# Shaping a minibinder against galactoside O-acetyltransferase

The target, galactoside O-acetyltransferase from Gammaproteobacteria (possibly a single domain of it): MDTLKYYTFILCGKKDARVARVLFNTCLISKRKRLNILRKAGLVVNYKTTIVEPFYFEQGNVNLTGRVFINANCVFLDAGKISIGNNTAIGPNVVLTTVTHPIHPEKRPKETICAPIHIGDNVWIGANSTILPGVSIGDNSVIAANSMVNTDVPPDTLYAGTPATLKNI

The starting design, a 71-residue minibinder: SLAAFVEFLVAYLGLKTPEQVREAFRVAYADKHDAGDEAESEEFQKPQEKDLDAFMKAFAQNSELGKKILN

Predicted complex (target, then binder):
């Protein structure tokens, strides 16, 4: 039954991020089929990549280069582009959001602020961390668990905290 | 068999064009030859054109549905 839902979507379905998200998270099908669902939704993914369900994305505006590992319960708010480099590992319950709103109440309902997120190669993002719009994380860097990253992170560094700041290794 | 499964998909999904049938074969072929996480190349997962052509020819000649779509 789930195999038939897969073929129906792949062969007959429209490019639809909502349908793809539901099928990715609920169908008992092979890893390759699950990644094909994501590709049909617009994600760029390599078959060496592992994404542990559940996985939330909104629009499919996600580029994963090479081998990437995304653990369970991650949320990508991808109105802006999210790019993630080779050999990067994302811990469980991580939020990457490319969208926010102004702090001031009178502007908040009127404006959406959107900026892309770029995560480099060989990055490790610890569990329960949040990456805010417009952030770039340089190659080989580590974001400790339970961090909120609201600034660019240089390569080869450890950032931690709420807000995340450079830590000595 | 792969051919029997593809013919089932064509009938079940109501595929109507030769290109839809070719695509069903390609997708099913890739799934049958899935090497799990060890496979890196898209070419490893694609049928050779001769195998696709052979399937299309046999489907056109030996199936009422194939005759309708391909002839």
């Amino acid at each position: 039954m789930d195999t038939l839902k897969y073929y129906t979507f792949i062969l007959c379905g429209k490019k639809d991020a909502r349908v793809a998200r539901v099928l990715f998270n609920t169908c008992l099908i092979s890893k390759r089929k699950r990644l094909n669902i994501l590709r049909k939704a617009g994600l760029v993914v390599n078959y060496k990549t592992t994404i542990v369900e559940p996985f939330y994305f909104e629009q499919g505006n996600v580029n994963l280069t090479g081998r990437v590992f995304i653990n369970a319960n991650c949320v990508f708010l991808d109105a802006g582009k999210i790019s993630i480099g080779n050999n990067t590992a994302i811990g469980p319950n991580v939020v990457l959001t490319t969208v926010t709103h102004p702090i001031h109440p009178e502007k908040r309902p009127k404006e959406t602020i959107c900026a892309p997120i770029h995560i480099g190669d060989n990055v490790w993002i610890g569990a329960n961390s949040t990456i805010l719009p417009g952030v770039s994380i340089g190659d080989n860097s580590v974001i400790a668990a339970n961090s909120m990253v609201n600034t660019d992170v240089p390569p080869d560094t450890l950032y931690a905290g709420t807000p995340a700041t450079l830590k000595n290794i | 068999s792969l051919a029997a499964f593809v013919e089932f998909l064509v009938a079940y999904l109501g595929l109507k064009t030769p290109e839809q049938v070719r695509e069903a074969f390609r997708v099913a072929y890739a799934d049958k030859h899935d090497a799990g996480d060890e496979a890196e190349s898209e070419e490893f997962q694609k049928p050779q054109e001769k195998d696709l052509d052979a399937f299309m020819k046999a489907f056109a000649q030996n199936s009422e549905l194939g005759k309708k779509i391909l002839n």

The site has two parts. A helix near the target's N-terminus presents L4, Y7, T8, I10, L11 and C12, a largely nonpolar surface that meets binder helices 1 and 2. Nearby, target K31, R32, K33, R39, Y47 and K48 face an acidic stretch running from the end of binder helix 2 through a loop into helix 3.

All structures here are computer models, and every effect on binding is predicted from them rather than measured. Each variant makes one change to the incumbent, the best design so far, and is compared with it.

## The loop and helix 2

Does the A39Y variant weaken or strengthen the binder's association with the target?

Result: It is predicted to do neither. A39, in the binder's loop, only grazes target R32 and Y47, and the tyrosine makes no lasting contact at all. The large ring seems to find no surface to rest on, and the starting design remains the incumbent.

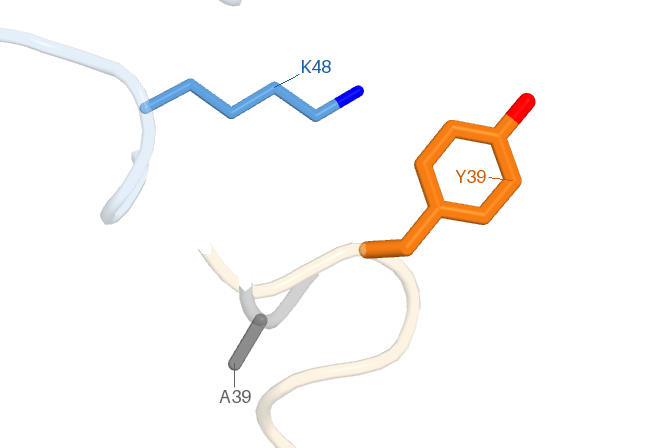
A39Y near target K48, with the old binder laid onto the new pose; the old side chain is gray, the new one orange and the target's residues blue. Throughout, dashed lines are the polar contacts of just the one model drawn; the text counts only contacts that most of the models share.

Does A24M render the binder less effective at binding the target?

Result: Yes, far less effective, according to the prediction. A24, in binder helix 2, sits against target L11. With methionine there, the model no longer places the binder with confidence, so the new contacts cannot be read. A likely explanation is that the helices meet too closely here to admit a long side chain. Alanine stays.

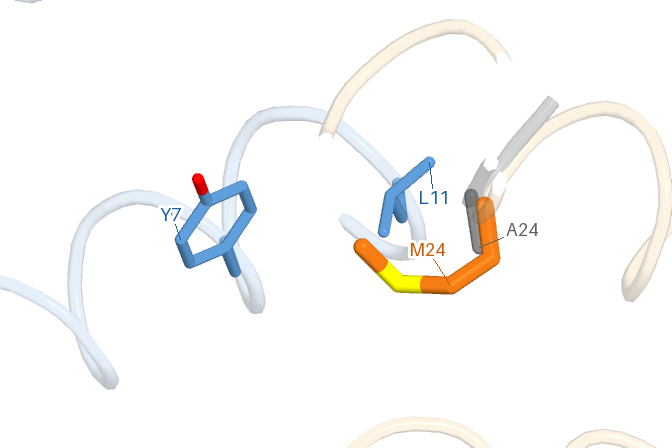
A24M with target Y7 and L11.

What is the impact of D37A on binding strength?

Result: Predicted binding strength is essentially unaffected. D37, in the binder's loop, forms a salt bridge with target K31, whereas alanine merely brushes target K31, Y47 and K48. The bridge appears to be worth little, as is common for charge pairs exposed to water. The change is not kept.

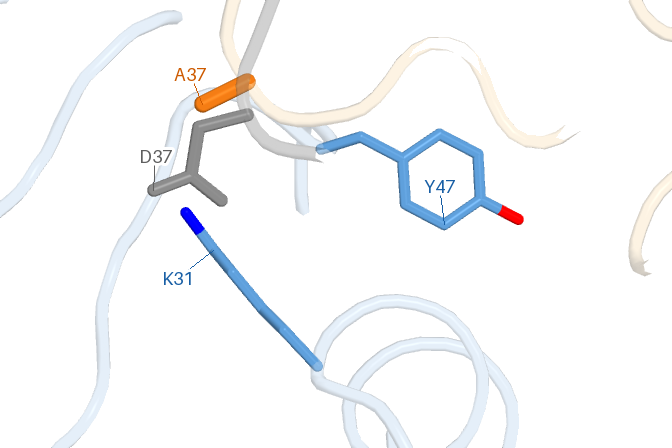
D37A with target K31 and Y47.

How does the D37S variant compare with the incumbent in affinity for the target?

Result: It matches the incumbent closely in predicted affinity. Serine keeps a small polar group at this loop position but gives up the charge, and no persistent contact replaces the bridge to target K31. This supports the idea that the bridge is dispensable. The incumbent stands.

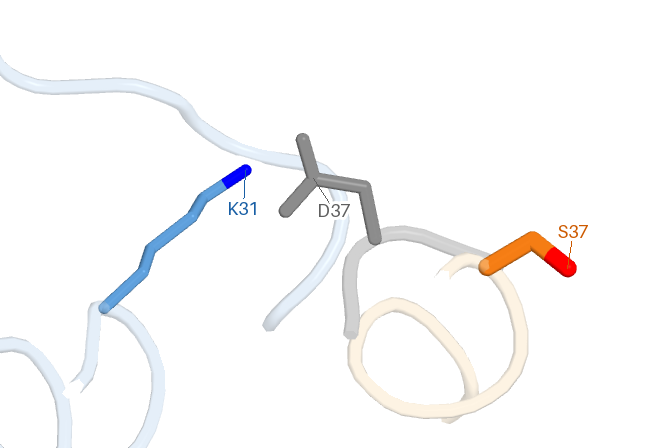
D37S with target K31.

Is A28V bad news for binding?

Result: No, the prediction is good news. A28, in binder helix 2, scarcely reaches target Y7, while valine packs against it. The two added methyl groups probably fill a gap beside the aromatic ring, which binder F5, L9 and V27 already touch. The A28V variant becomes the incumbent.

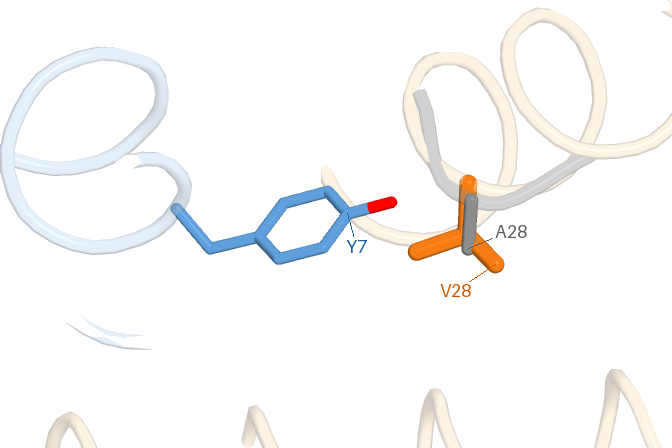
A28V with target Y7.

## The acidic stretch

Does the A39E variant weaken or strengthen the association?

Result: Neither, by the prediction. In the incumbent, binder A39 lightly touches target K48. Glutamate could in principle pair with one of the basic residues nearby, but it finds no regular partner. Binder E42 also loses its salt bridge to target R39 and its packing against target Y47, at no evident net cost. The change is set aside.

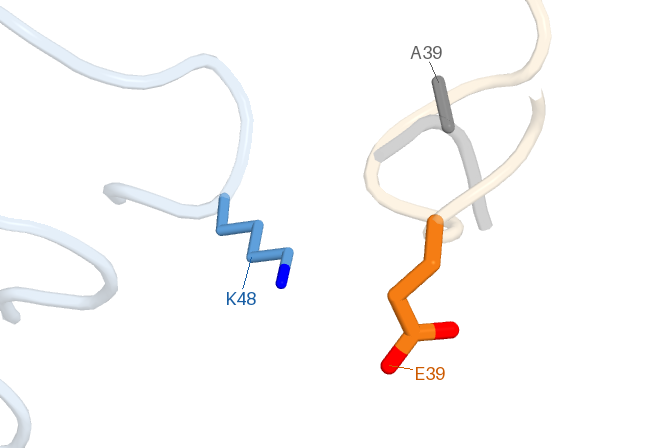
A39E with target K48.

Does E42D make the binder less effective?

Result: No; it is predicted to be about equally effective. E42, in binder helix 3, pairs with target R39 and lies against target Y47. Aspartate has the same charge on a side chain one carbon shorter, and it hardly reaches either residue. These contacts again look expendable, and the incumbent is unchanged.

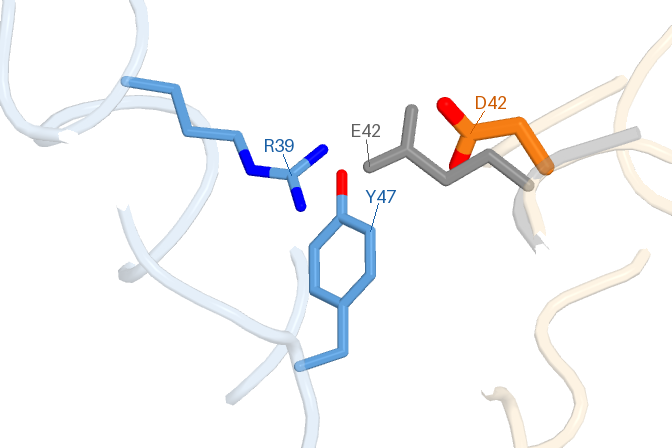
E42D with target R39 and Y47.

What does D37E do to binding strength?

Result: Computed binding strength stays about level. In this incumbent, binder D37 only skims target K31 and K48, and the longer glutamate holds no consistent contact. Alanine, serine and glutamate have all proved neutral here, suggesting that this loop position contributes little. Aspartate remains.

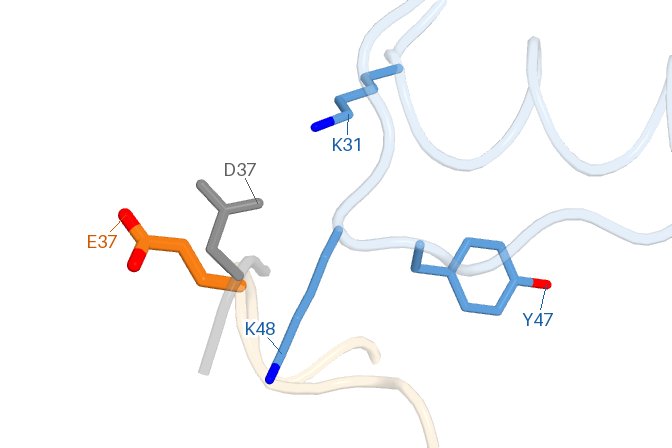
D37E with target K31, Y47 and K48.

## Helices 1 and 3

How does the F8Y variant compare with the incumbent in affinity?

Result: The two are predicted to be closely matched. F8, in binder helix 1, packs against target L4. Tyrosine adds a hydroxyl to the ring and touches that leucine only lightly. The looser contact brings no clear penalty, but with nothing gained, phenylalanine stays.

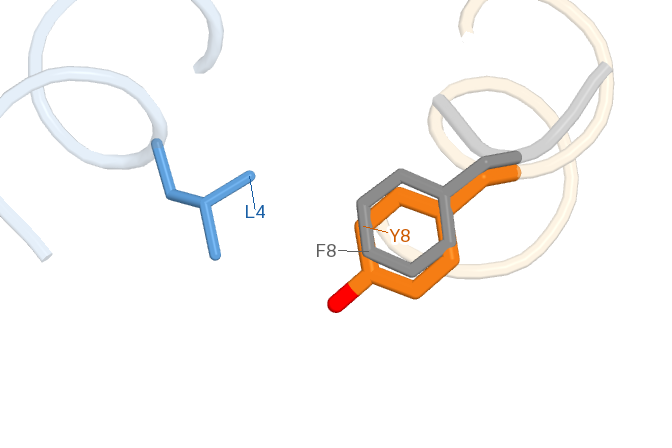
F8Y with target L4.

Is Q45D bad news for binding?

Result: No, it is predicted to be neither good nor bad. Q45, in binder helix 3, hydrogen-bonds to target R32 and rests against it. Aspartate keeps the packing and trades the hydrogen bond for a salt bridge. The stronger attraction may be offset by the cost of stripping water from a charged group. The change is not carried forward.

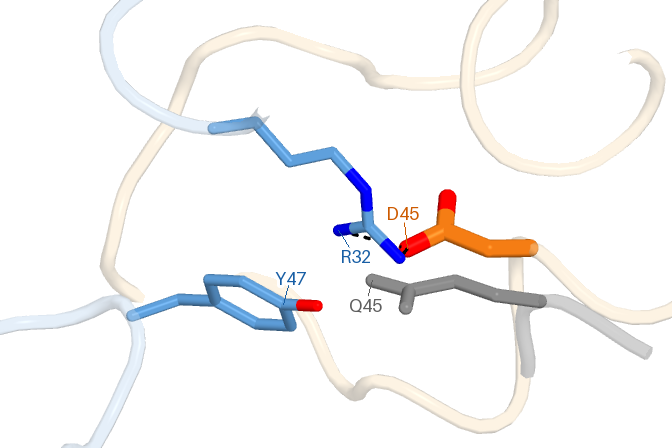
Q45D with target R32 and Y47.

Does the F5H variant weaken or strengthen the association?

Result: It weakens the predicted association. F5, in binder helix 1, lies against target Y7, and histidine does too. However, binder F8 loses its packing on target L4, while binder D31 gains a salt bridge to target K33. The smaller, more polar ring is probably a poorer fit for this nonpolar patch, and the new bridge does not make up the difference. Phenylalanine is retained.

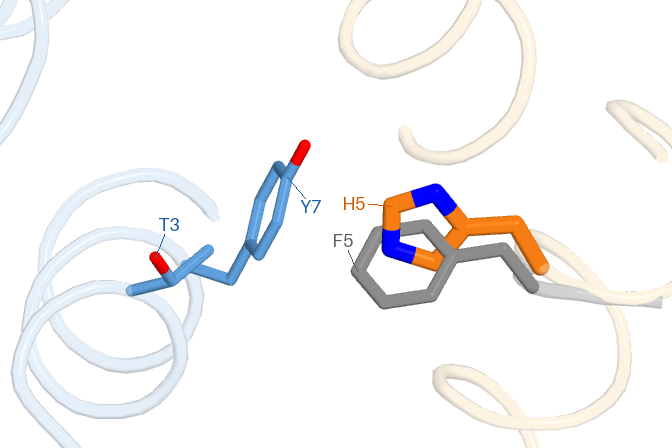
F5H with target T3 and Y7.

Does Q48L render the binder less effective at binding?

Result: No, it is predicted to be more effective. Neither glutamine nor leucine at this position in binder helix 3 has a sustained contact with the target, so direct contacts do not explain the gain. Elsewhere, the backbone of binder A35 gains a hydrogen bond to target R32. Binder D34 stops packing against that arginine, and binder E42 lets go of target R39 and Y47.

Leucine favors helices and may alter how helix 3 and the adjoining loop settle, though that is conjecture. A28V/Q48L becomes the incumbent.

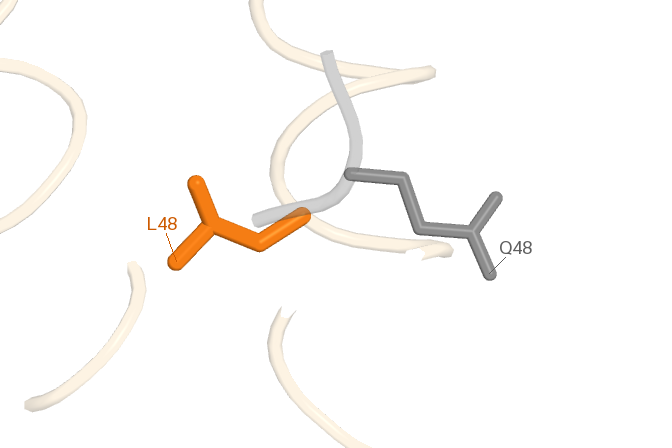
Q48L, with no target residue close enough to be drawn.

## Helix 1 and the loop

What is the impact of F8Y on binding strength now that the binder carries L48?

Result: Predicted binding strength is again unaffected. This time tyrosine packs against target L4 just as phenylalanine does. Either aromatic ring seems to serve at this spot in helix 1, with the hydroxyl adding nothing evident. The incumbent keeps F8.

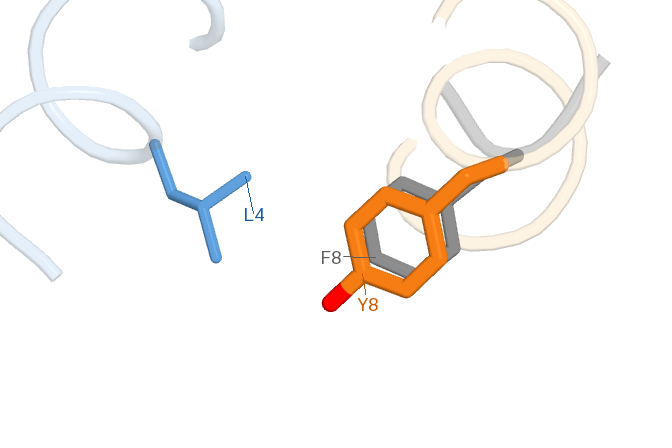
F8Y with target L4.

How does A39E, made in the A28V/Q48L background, compare with the incumbent in affinity?

Result: It outperforms the incumbent in predicted affinity. Binder A39 has no stable contact here, but glutamate forms a salt bridge with target R32. In addition, the backbone of binder A30 gains a hydrogen bond to the same arginine, and binder D31 comes to pack against target Y6.

The same change was neutral before Q48L, which suggests that the leucine helps position the loop so that glutamate can reach the arginine. A change that does nothing in one background can matter in another. A28V/A39E/Q48L is the new incumbent.

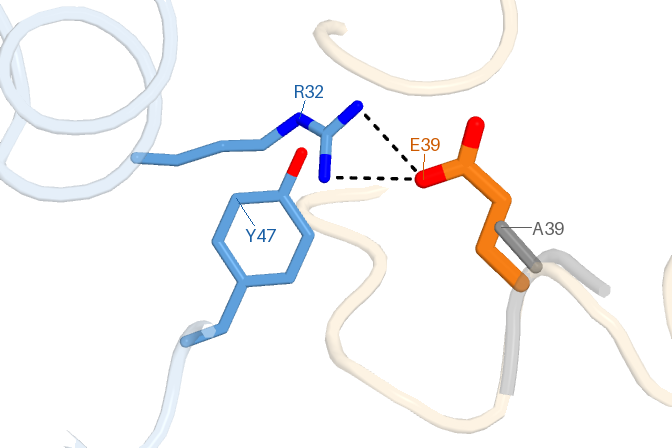
A39E with target R32 and Y47.

Is F5H bad news for binding in this background?

Result: Yes, it is predicted to be very bad news. Histidine still packs against target Y7, as phenylalanine does, but contacts at the end of binder helix 2 fall away. Binder A30 loses its backbone hydrogen bond to target R32, and binder D31 loses both its hydrogen bond and its packing with target Y6.

Both histidine variants keep the local contact yet lose others, so phenylalanine may help seat the binder as a whole. F5 stays.

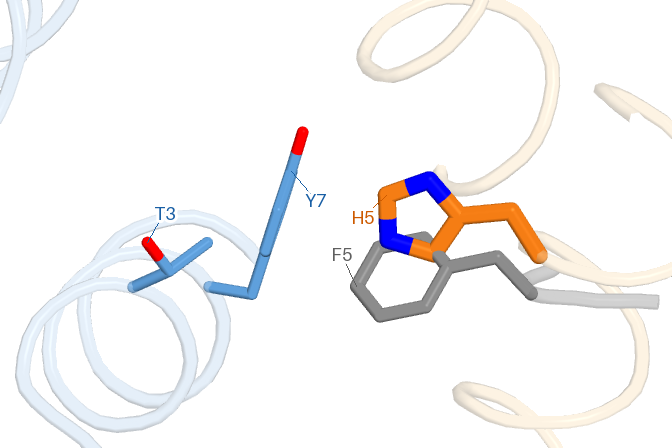
F5H with target T3 and Y7.

## Along helix 2

Does the A30E variant weaken or strengthen the association?

Result: It does neither in the prediction. A30, in binder helix 2, hydrogen-bonds to target R32 through its backbone, whereas glutamate makes only glancing contact despite its complementary charge. Binder D34 gains packing against that arginine, but binder A35 loses its backbone bond to it and binder D31 stops packing on target Y6. The contacts seem to be reshuffled without net benefit, and alanine remains.

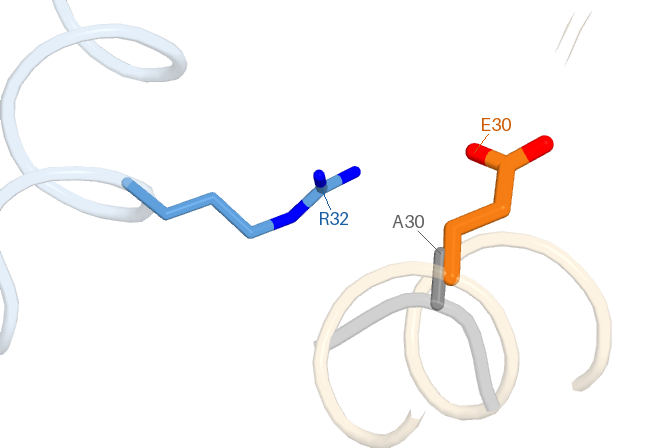
A30E with target R32.

Does E23Y make the binder less effective?

Result: No; the model rates it about equally effective. E23, in binder helix 2, barely reaches target L11. Tyrosine packs against that leucine, but binder A30 loses its backbone hydrogen bond to target R32. The gain and loss may cancel, and the change is not adopted.

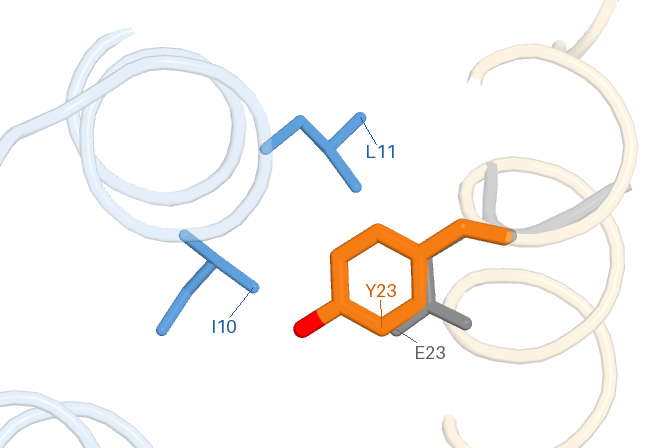
E23Y with target I10 and L11.

## What the target wants from a binder

The best design is A28V/A39E/Q48L, with a confidently modelled interface and far better predicted binding than the starting design: SLAAFVEFLVAYLGLKTPEQVREAFRVVYADKHDAGDEEESEEFQKPLEKDLDAFMKAFAQNSELGKKILN

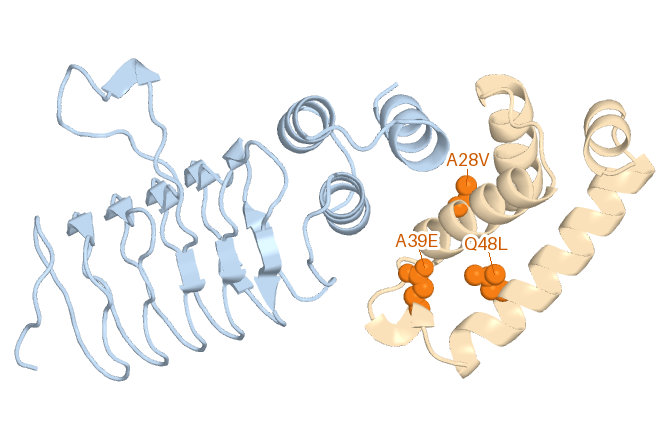
The whole final complex, with the target pale blue, the binder pale orange and the side chains that differ from the start as orange spheres.

The predictions favor a snug, nonpolar cover for the target's N-terminal helix. Binder F5, L9, V27 and V28 gather around target Y7, with phenylalanine preferred to histidine at position 5 and valine to alanine at 28. Binder L13, A24 and V27 cover target L11, and position 24 appears to need a small side chain. At binder position 8, facing target L4, phenylalanine and tyrosine do equally well.

On the polar side, the predictions favor contacts that converge on target R32: salt bridges from binder D31 and E39, and backbone hydrogen bonds from binder A30 and A35. Binder D31 also hydrogen-bonds to target Y6 and Y7, linking the two parts of the site, though it was never varied. Glutamate at binder position 39 helps only in the background with leucine at 48, a residue that itself makes no lasting contact with the target.

The changes to avoid are methionine at binder position 24 and histidine at 5, both predicted to weaken binding. Little is expected from adjusting charges at binder positions 30, 37, 42 and 45, or from adding tyrosine at 23 or 39.